The starting design is an 85-residue minibinder that lays two helices against an SprT domain-containing protein from Bacillaceae. All structures are computed, and the effect of each sequence change is inferred from those predictions rather than measured.

Target sequence: MLTRAEWGDIKFKLEMVAIKFLKENYDMRLGIPIVLNGRIKRTFGRFIHAPHNAKNRVSHRIEMSKNYIEHQTWENVISTLKHELIHYALYELGKPYRDGEELFESELAKHGSHSSGTLIFKGELNVYKCKGGCGVEYRRVRKYPNNAERYTCGLCGSGIYYDGKVSV

Starting design: MLKVKKKKINIDIDKAKNFDDIAKLLKELVNQFDEILDDIEEQLLANGITDDEIIDEYFDDSIVEYKEIRAKLLEKYYDLIEKNQ

On the binder's first helix, Ala23, Leu26 and Lys27 gather around target Phe12, while Phe33 rests on target Val35. On the second, Arg70 pairs with target Glu15, and Leu74, Tyr77 and Tyr78 cover target Ile19. Acidic side chains on both helices form salt bridges to the target, including its Arg29, Arg39 and Arg46. Below, residues belong to the binder unless assigned to the target, and each mutant is compared with the parent sequence, the best design up to that point.

The p.Ala71Ser mutant is about as likely to bind as the starting design, by the model. Neither side chain makes a steady target contact from this second-helix position, so the added hydroxyl has no evident partner. Ala71 stays.

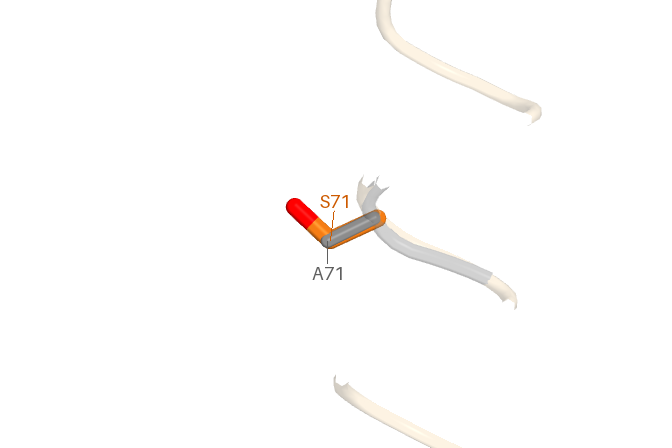
The site of p.Ala71Ser, with no target residue near enough to draw; close-ups show the old side chain in gray, the new one in orange and target residues in blue. Only one of the repeated predictions is pictured each time, with dashes for its possible hydrogen bonds; a bond that most other predictions lack is treated as absent in the text.

The p.Arg70His mutation is predicted to boost binding. Arginine forms a salt bridge with target Glu15, hydrogen-bonds to the backbone of target Ile32 and lies against target Leu30 and Pro33. Histidine keeps a hydrogen bond to Glu15 and the contact with Leu30, which the binder's Leu74 now also reaches. A compact polar ring may suit this partly nonpolar site better than a long, flexible cation. His70 enters the parent sequence.

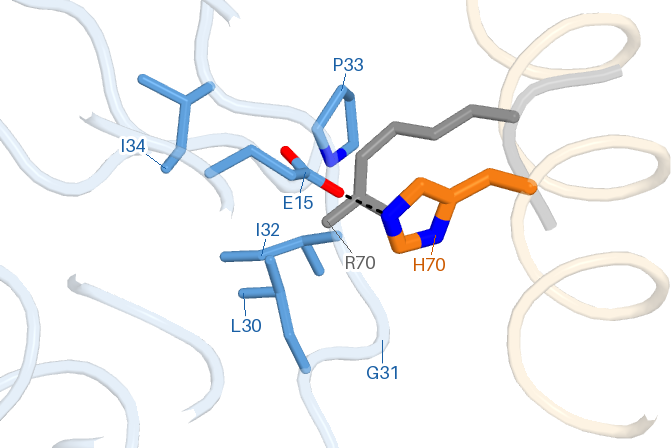
The p.Arg70His mutation beside target Glu15, Leu30, Ile32 and Pro33.

In the His70 background, p.Ala71Ser leaves predicted affinity essentially unchanged. His70 gains a hydrogen bond to the backbone of target Leu30 and Tyr78 meets target Lys23, but the serine itself has no lasting contact. Alanine is again retained.

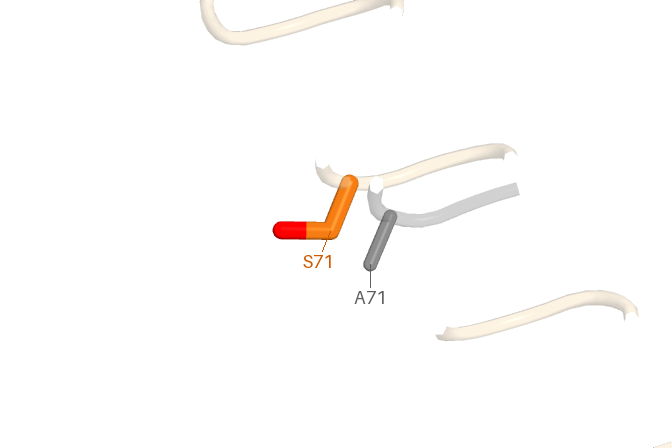
The site of p.Ala71Ser, with no target residue within drawing range.

With p.Leu74Ala, affinity is expected to fall. Leucine reaches from the second helix to target Ile19 and Leu30, whereas a methyl group reaches neither, probably leaving this hydrophobic patch poorly covered. The salt bridge from Asp34 to target Lys11 also disappears. Leu74 is kept.

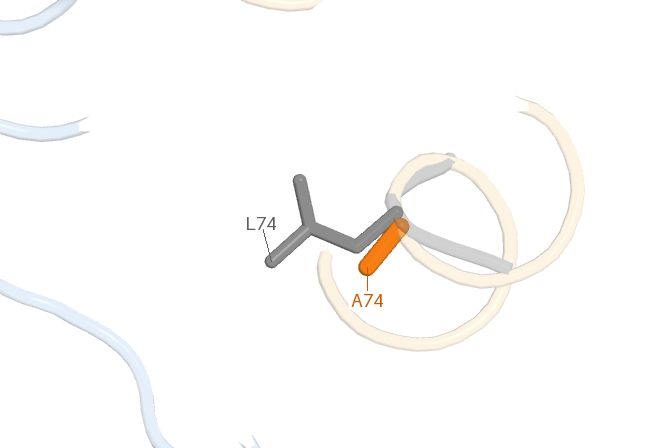
The site of p.Leu74Ala, where no target residue is close enough to be drawn.

The p.Lys27Phe mutant is more likely to bind, by the model. This first-helix position gives up its salt bridge with target Asp9 but stays against target Phe12, now ring against ring. Val30 also joins Phe12 and Leu26 reaches target Glu15, although a few contacts elsewhere lapse, including that of Phe33 with target Val35. Burying the target's aromatic ring appears to be worth more than the ion pair. Phe27 is carried forward.

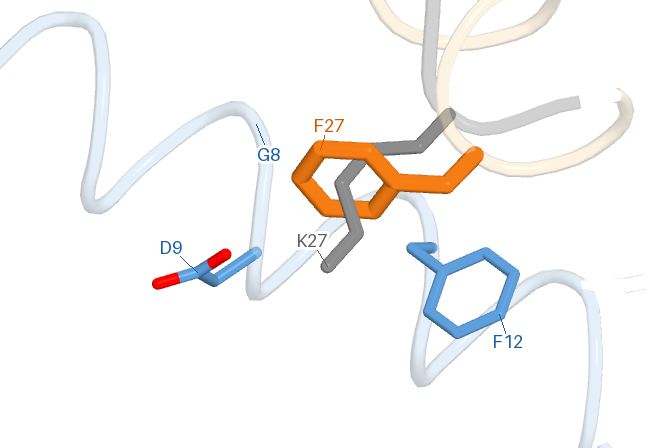
The p.Lys27Phe mutation with target Gly8, Asp9 and Phe12.

A large loss of affinity is predicted for p.Tyr78Gln. Near the end of the second helix, tyrosine lies against target Lys23 and Arg29, whose long side chains can rest on an aromatic face. Glutamine offers no comparable surface, which may be the cause, but the mutant cannot be placed reliably enough to read its contacts. Tyr78 remains.

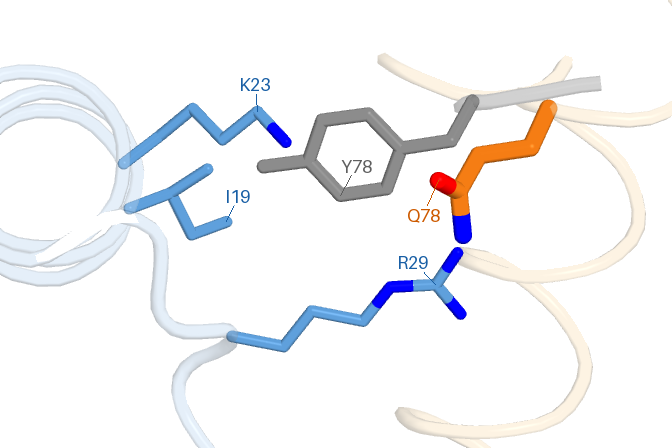
The p.Tyr78Gln mutant overlaid on the parent pose, near target Ile19, Lys23 and Arg29.

The p.Val30Asp mutation is expected to reduce affinity. Valine sits on the first helix among target Lys11, Phe12 and Glu15. Aspartate forms a salt bridge with Lys11 but abandons the other two, and the binder shifts so that Phe27 leaves target Phe12 for target Arg4 and Ala5. The new charge seems to disturb the nonpolar cluster, and Val30 is retained.

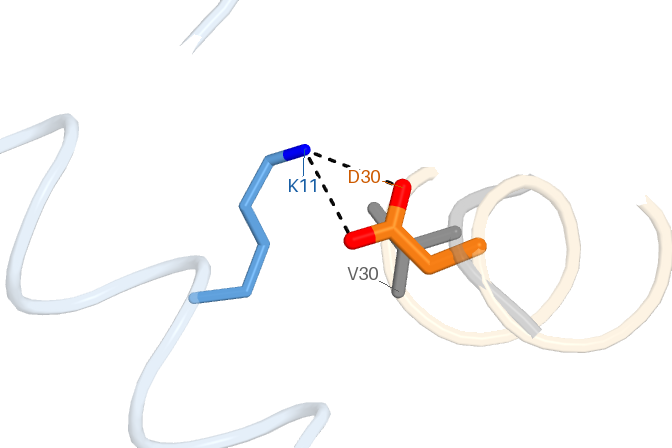
The p.Val30Asp mutation next to target Lys11.

The combination p.Phe27Arg + p.Phe33Trp + p.Glu75Pro + p.Tyr78Phe is far less likely to bind, by the model. No dependable pose emerges. The mutations alter the rings that meet target Phe12, Pro33, Lys23 and Arg29, and replace a glutamate that only grazes Arg29 with a proline, which tends to break helices. Their shares of the loss cannot be separated, and none is kept.

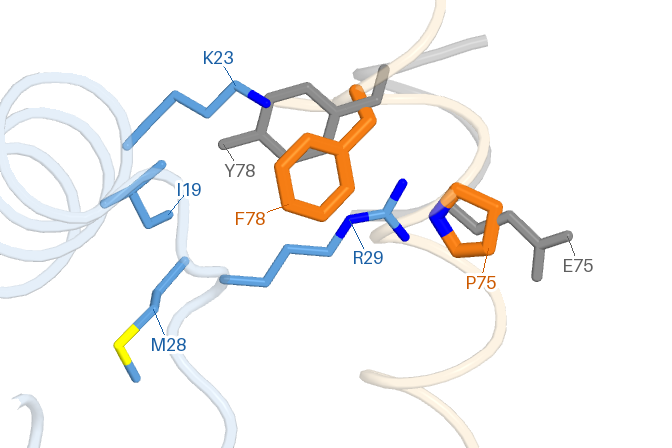
The p.Tyr78Phe and p.Glu75Pro mutations overlaid on the parent pose, with target Ile19, Lys23, Met28 and Arg29.

Together, p.Leu26Val + p.Asp56Glu + p.Lys67Thr + p.His70Leu are predicted to diminish binding sharply. Val26 keeps target Phe12 but loses target Glu15, and Leu70 cannot hydrogen-bond to that glutamate. Thr67 only brushes target Ile32 and Pro33, where lysine lay firmly, and loses the hydrogen bond to the backbone of target Arg57. Glu56 adds a salt bridge with target Arg46 yet remains near the like-charged target Glu63. Any of these could contribute, and the parent sequence is unchanged.

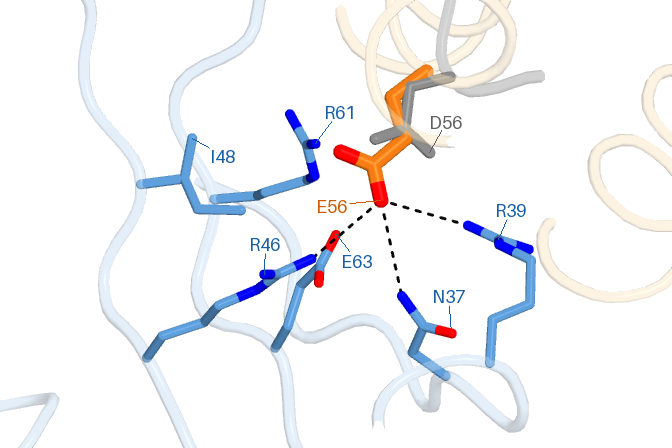
The p.Asp56Glu mutation among target Arg39, Arg46, Arg61 and Glu63.

For p.Phe33Asp, the model predicts much weaker binding. The parent's ring extends from the first helix onto target Pro33, a nonpolar surface with little to offer a carboxylate. That mismatch is a plausible cause, although the mutant's placement is too uncertain to confirm it. Phe33 stays.

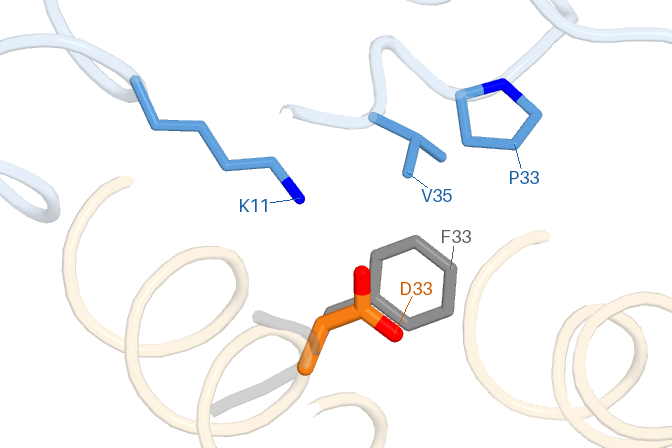
The p.Phe33Asp mutant overlaid on the parent pose, with target Lys11, Pro33 and Val35.

The p.Asp56Asn mutation is expected to enhance affinity. Early in the second helix, aspartate pairs with target Arg39 and Arg61 but also lies close to target Glu63. The neutral amide hydrogen-bonds to Arg39 and rests against Arg61 without that repulsion. Meanwhile Asp52 gains bonds to target Asn37 and Arg46, though it now approaches Glu63 itself. This mixed-charge patch may be better served by one acid than by two, and Asn56 joins the parent sequence.

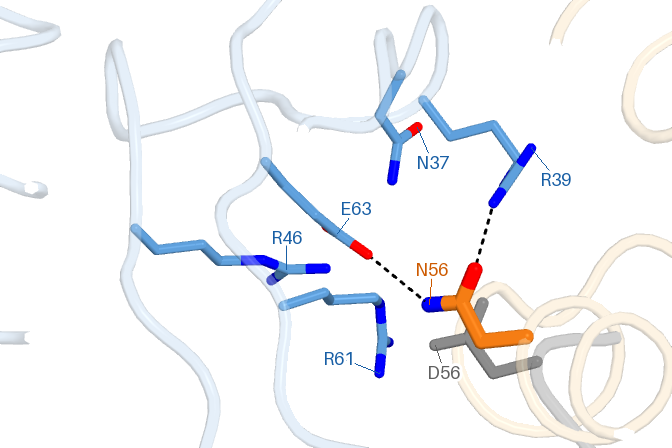
The p.Asp56Asn mutation with target Asn37, Arg39, Arg46, Arg61 and Glu63.

The reversion p.Phe27Lys makes the binder less likely to bind, by the model. Lysine restores the salt bridge with target Asp9 and still touches target Phe12, but its narrow chain presumably covers that ring less well. Phe27 is retained.

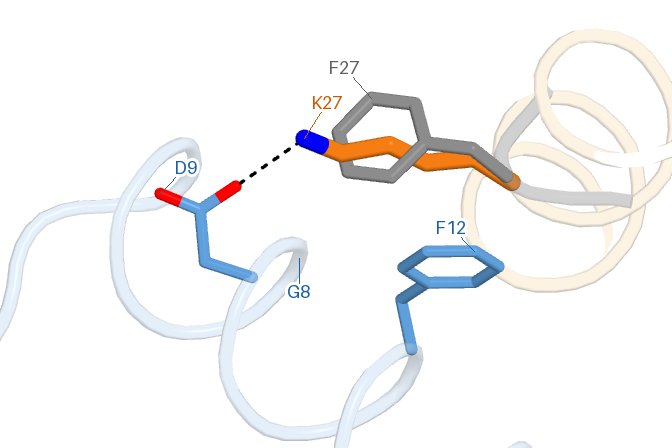
The p.Phe27Lys mutation beside target Gly8, Asp9 and Phe12.

Predicted binding drops steeply with p.Phe33Leu. Leucine still touches target Pro33, but Leu26 loses target Glu15 and Asp52 loses target Asn37 and Arg39, while new contacts form elsewhere, such as Leu45 with target Arg39. The local contact does not explain so large an effect; the flat ring may help seat the helices. The parent sequence keeps Phe33.

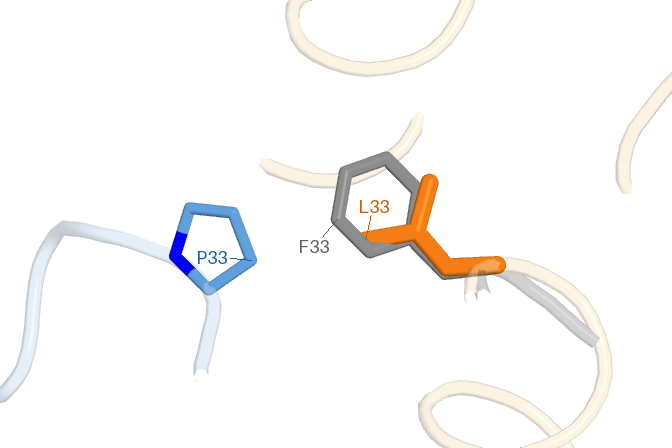
The p.Phe33Leu mutation against target Pro33.

The mutant p.Asp21Gln + p.Asn56Ala + p.Asp60Ala + p.Glu75Asp is predicted to boost binding. Position 21, on the first helix, has no steady target contact before or after. On the second helix, Ala56 gives up the hydrogen bond to target Arg39, and it and Ala60 only skim target Arg61 and Val58, respectively. Asp75 forms a salt bridge with target Arg29, which the glutamate merely grazed, while His70 loses some packing against target Glu15. The new ion pair may help, but no mutation can be credited alone. All four are carried forward.

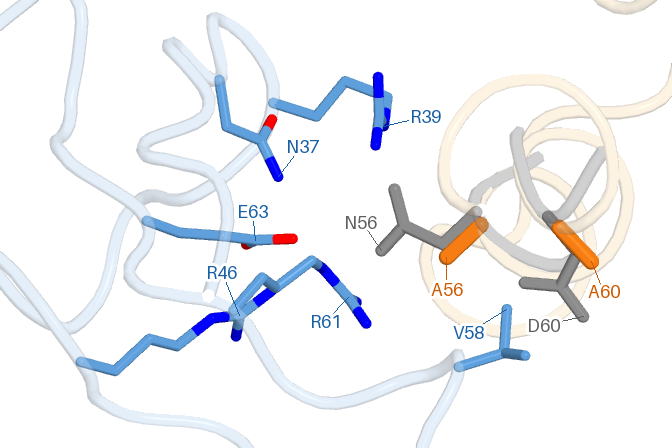
The p.Asn56Ala and p.Asp60Ala mutations near target Arg39, Val58, Arg61 and Glu63.

The set p.Leu26Tyr + p.Phe27Lys + p.Glu41Arg + p.Leu74Ile is expected to reduce affinity greatly. The model finds no reliable pose. The mutations change two side chains on target Phe12, reshape the one on target Ile19, and put a positive charge where glutamate paired with target Arg39. Only Lys27 has been tested alone, with a smaller predicted loss in an earlier parent. The set is discarded.

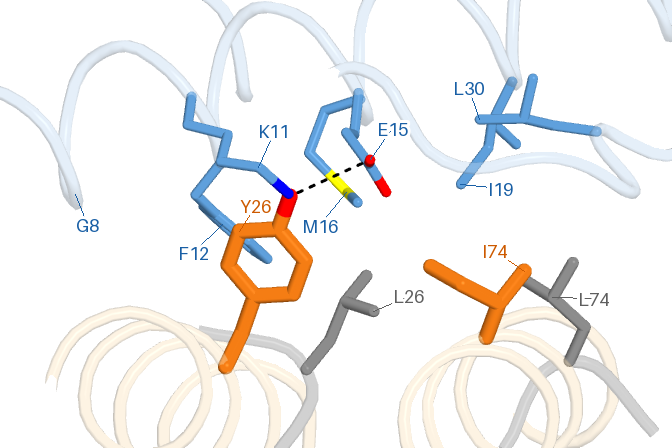
The p.Leu26Tyr and p.Leu74Ile mutations with target Phe12, Glu15, Ile19 and Leu30.

By the model, p.Phe33Trp is much less likely to bind. The larger indole keeps target Pro33 and also reaches target Lys11 and Val35, so the contacts do not account for the result. Since leucine and aspartate also fare badly, the site may require the particular size and shape of phenylalanine, which is retained.

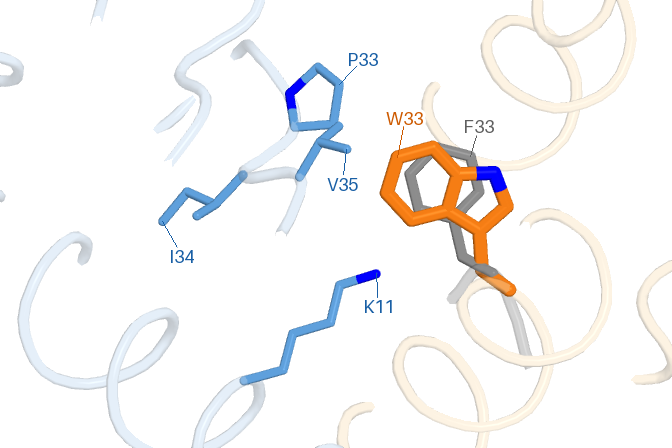
The p.Phe33Trp mutation with target Lys11, Pro33, Ile34 and Val35.

The p.Phe27Val mutation is predicted to diminish binding severely. The mutant has no trustworthy pose, but a short, branched side chain probably cannot cover target Phe12 and is also less suited to a helix. Hydrophobicity alone appears insufficient, and Phe27 stays.

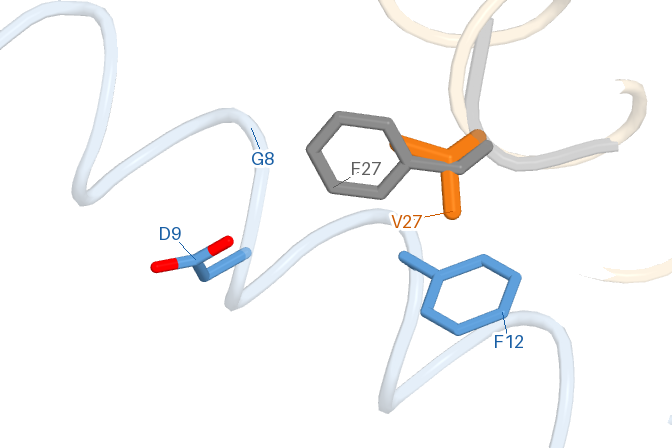
The p.Phe27Val mutant overlaid on the parent pose, near target Gly8, Asp9 and Phe12.

Introduced into the current parent sequence, p.Tyr78Gln is again expected to reduce affinity greatly. Once more the binder cannot be positioned with confidence, suggesting that the intervening mutations do not replace the ring's contact with target Lys23 and Arg29. Tyr78 is kept.

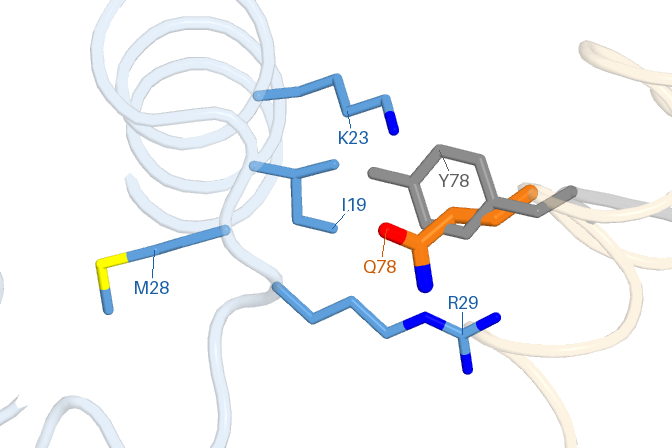
The p.Tyr78Gln mutant overlaid on the parent pose, with target Ile19, Lys23, Met28 and Arg29.

The best design overall is therefore p.Asp21Gln + p.Lys27Phe + p.Asp56Ala + p.Asp60Ala + p.Arg70His + p.Glu75Asp relative to the start. By the model, it is far more likely to bind than the starting design, and its interface is predicted with confidence.

Final design: MLKVKKKKINIDIDKAKNFDQIAKLLFELVNQFDEILDDIEEQLLANGITDDEIIAEYFADSIVEYKEIHAKLLDKYYDLIEKNQ

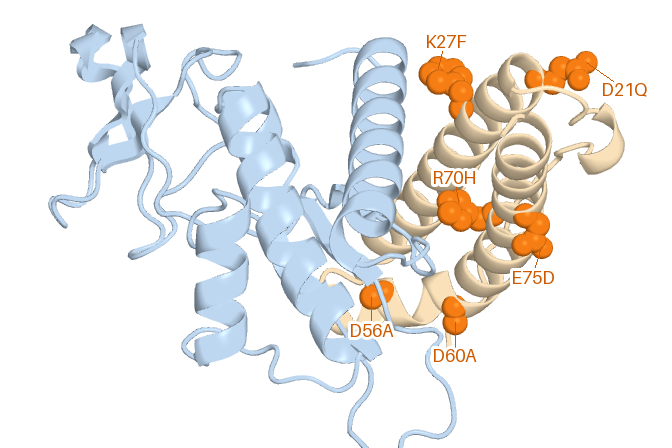
The final complex, with the target in pale blue, the binder in pale orange and side chains that differ from the start as orange spheres.

For this target, the predictions favor well-fitted nonpolar contacts flanked by selected charges. On the first helix, Leu26, an aromatic Phe27 and a nonpolar Val30 surround target Phe12, and phenylalanine is the preferred side chain at position 33, against target Pro33. On the second, His70 supplies a compact hydrogen-bonding partner for target Glu15, Leu74 has the reach to cover target Ile19, and Tyr78 presents a ring to target Lys23 and Arg29. Glu41 and Asp52 pair with target Arg39 and Asp75 with target Arg29, though these were not tested singly, while position 56, near target Glu63, does better uncharged. The predictions argue against acids at positions 30 and 33, shorter side chains at 27 and 74, resizing Phe33 and removing the ring at 78, and against trading nonpolar packing around target Phe12 for a salt bridge.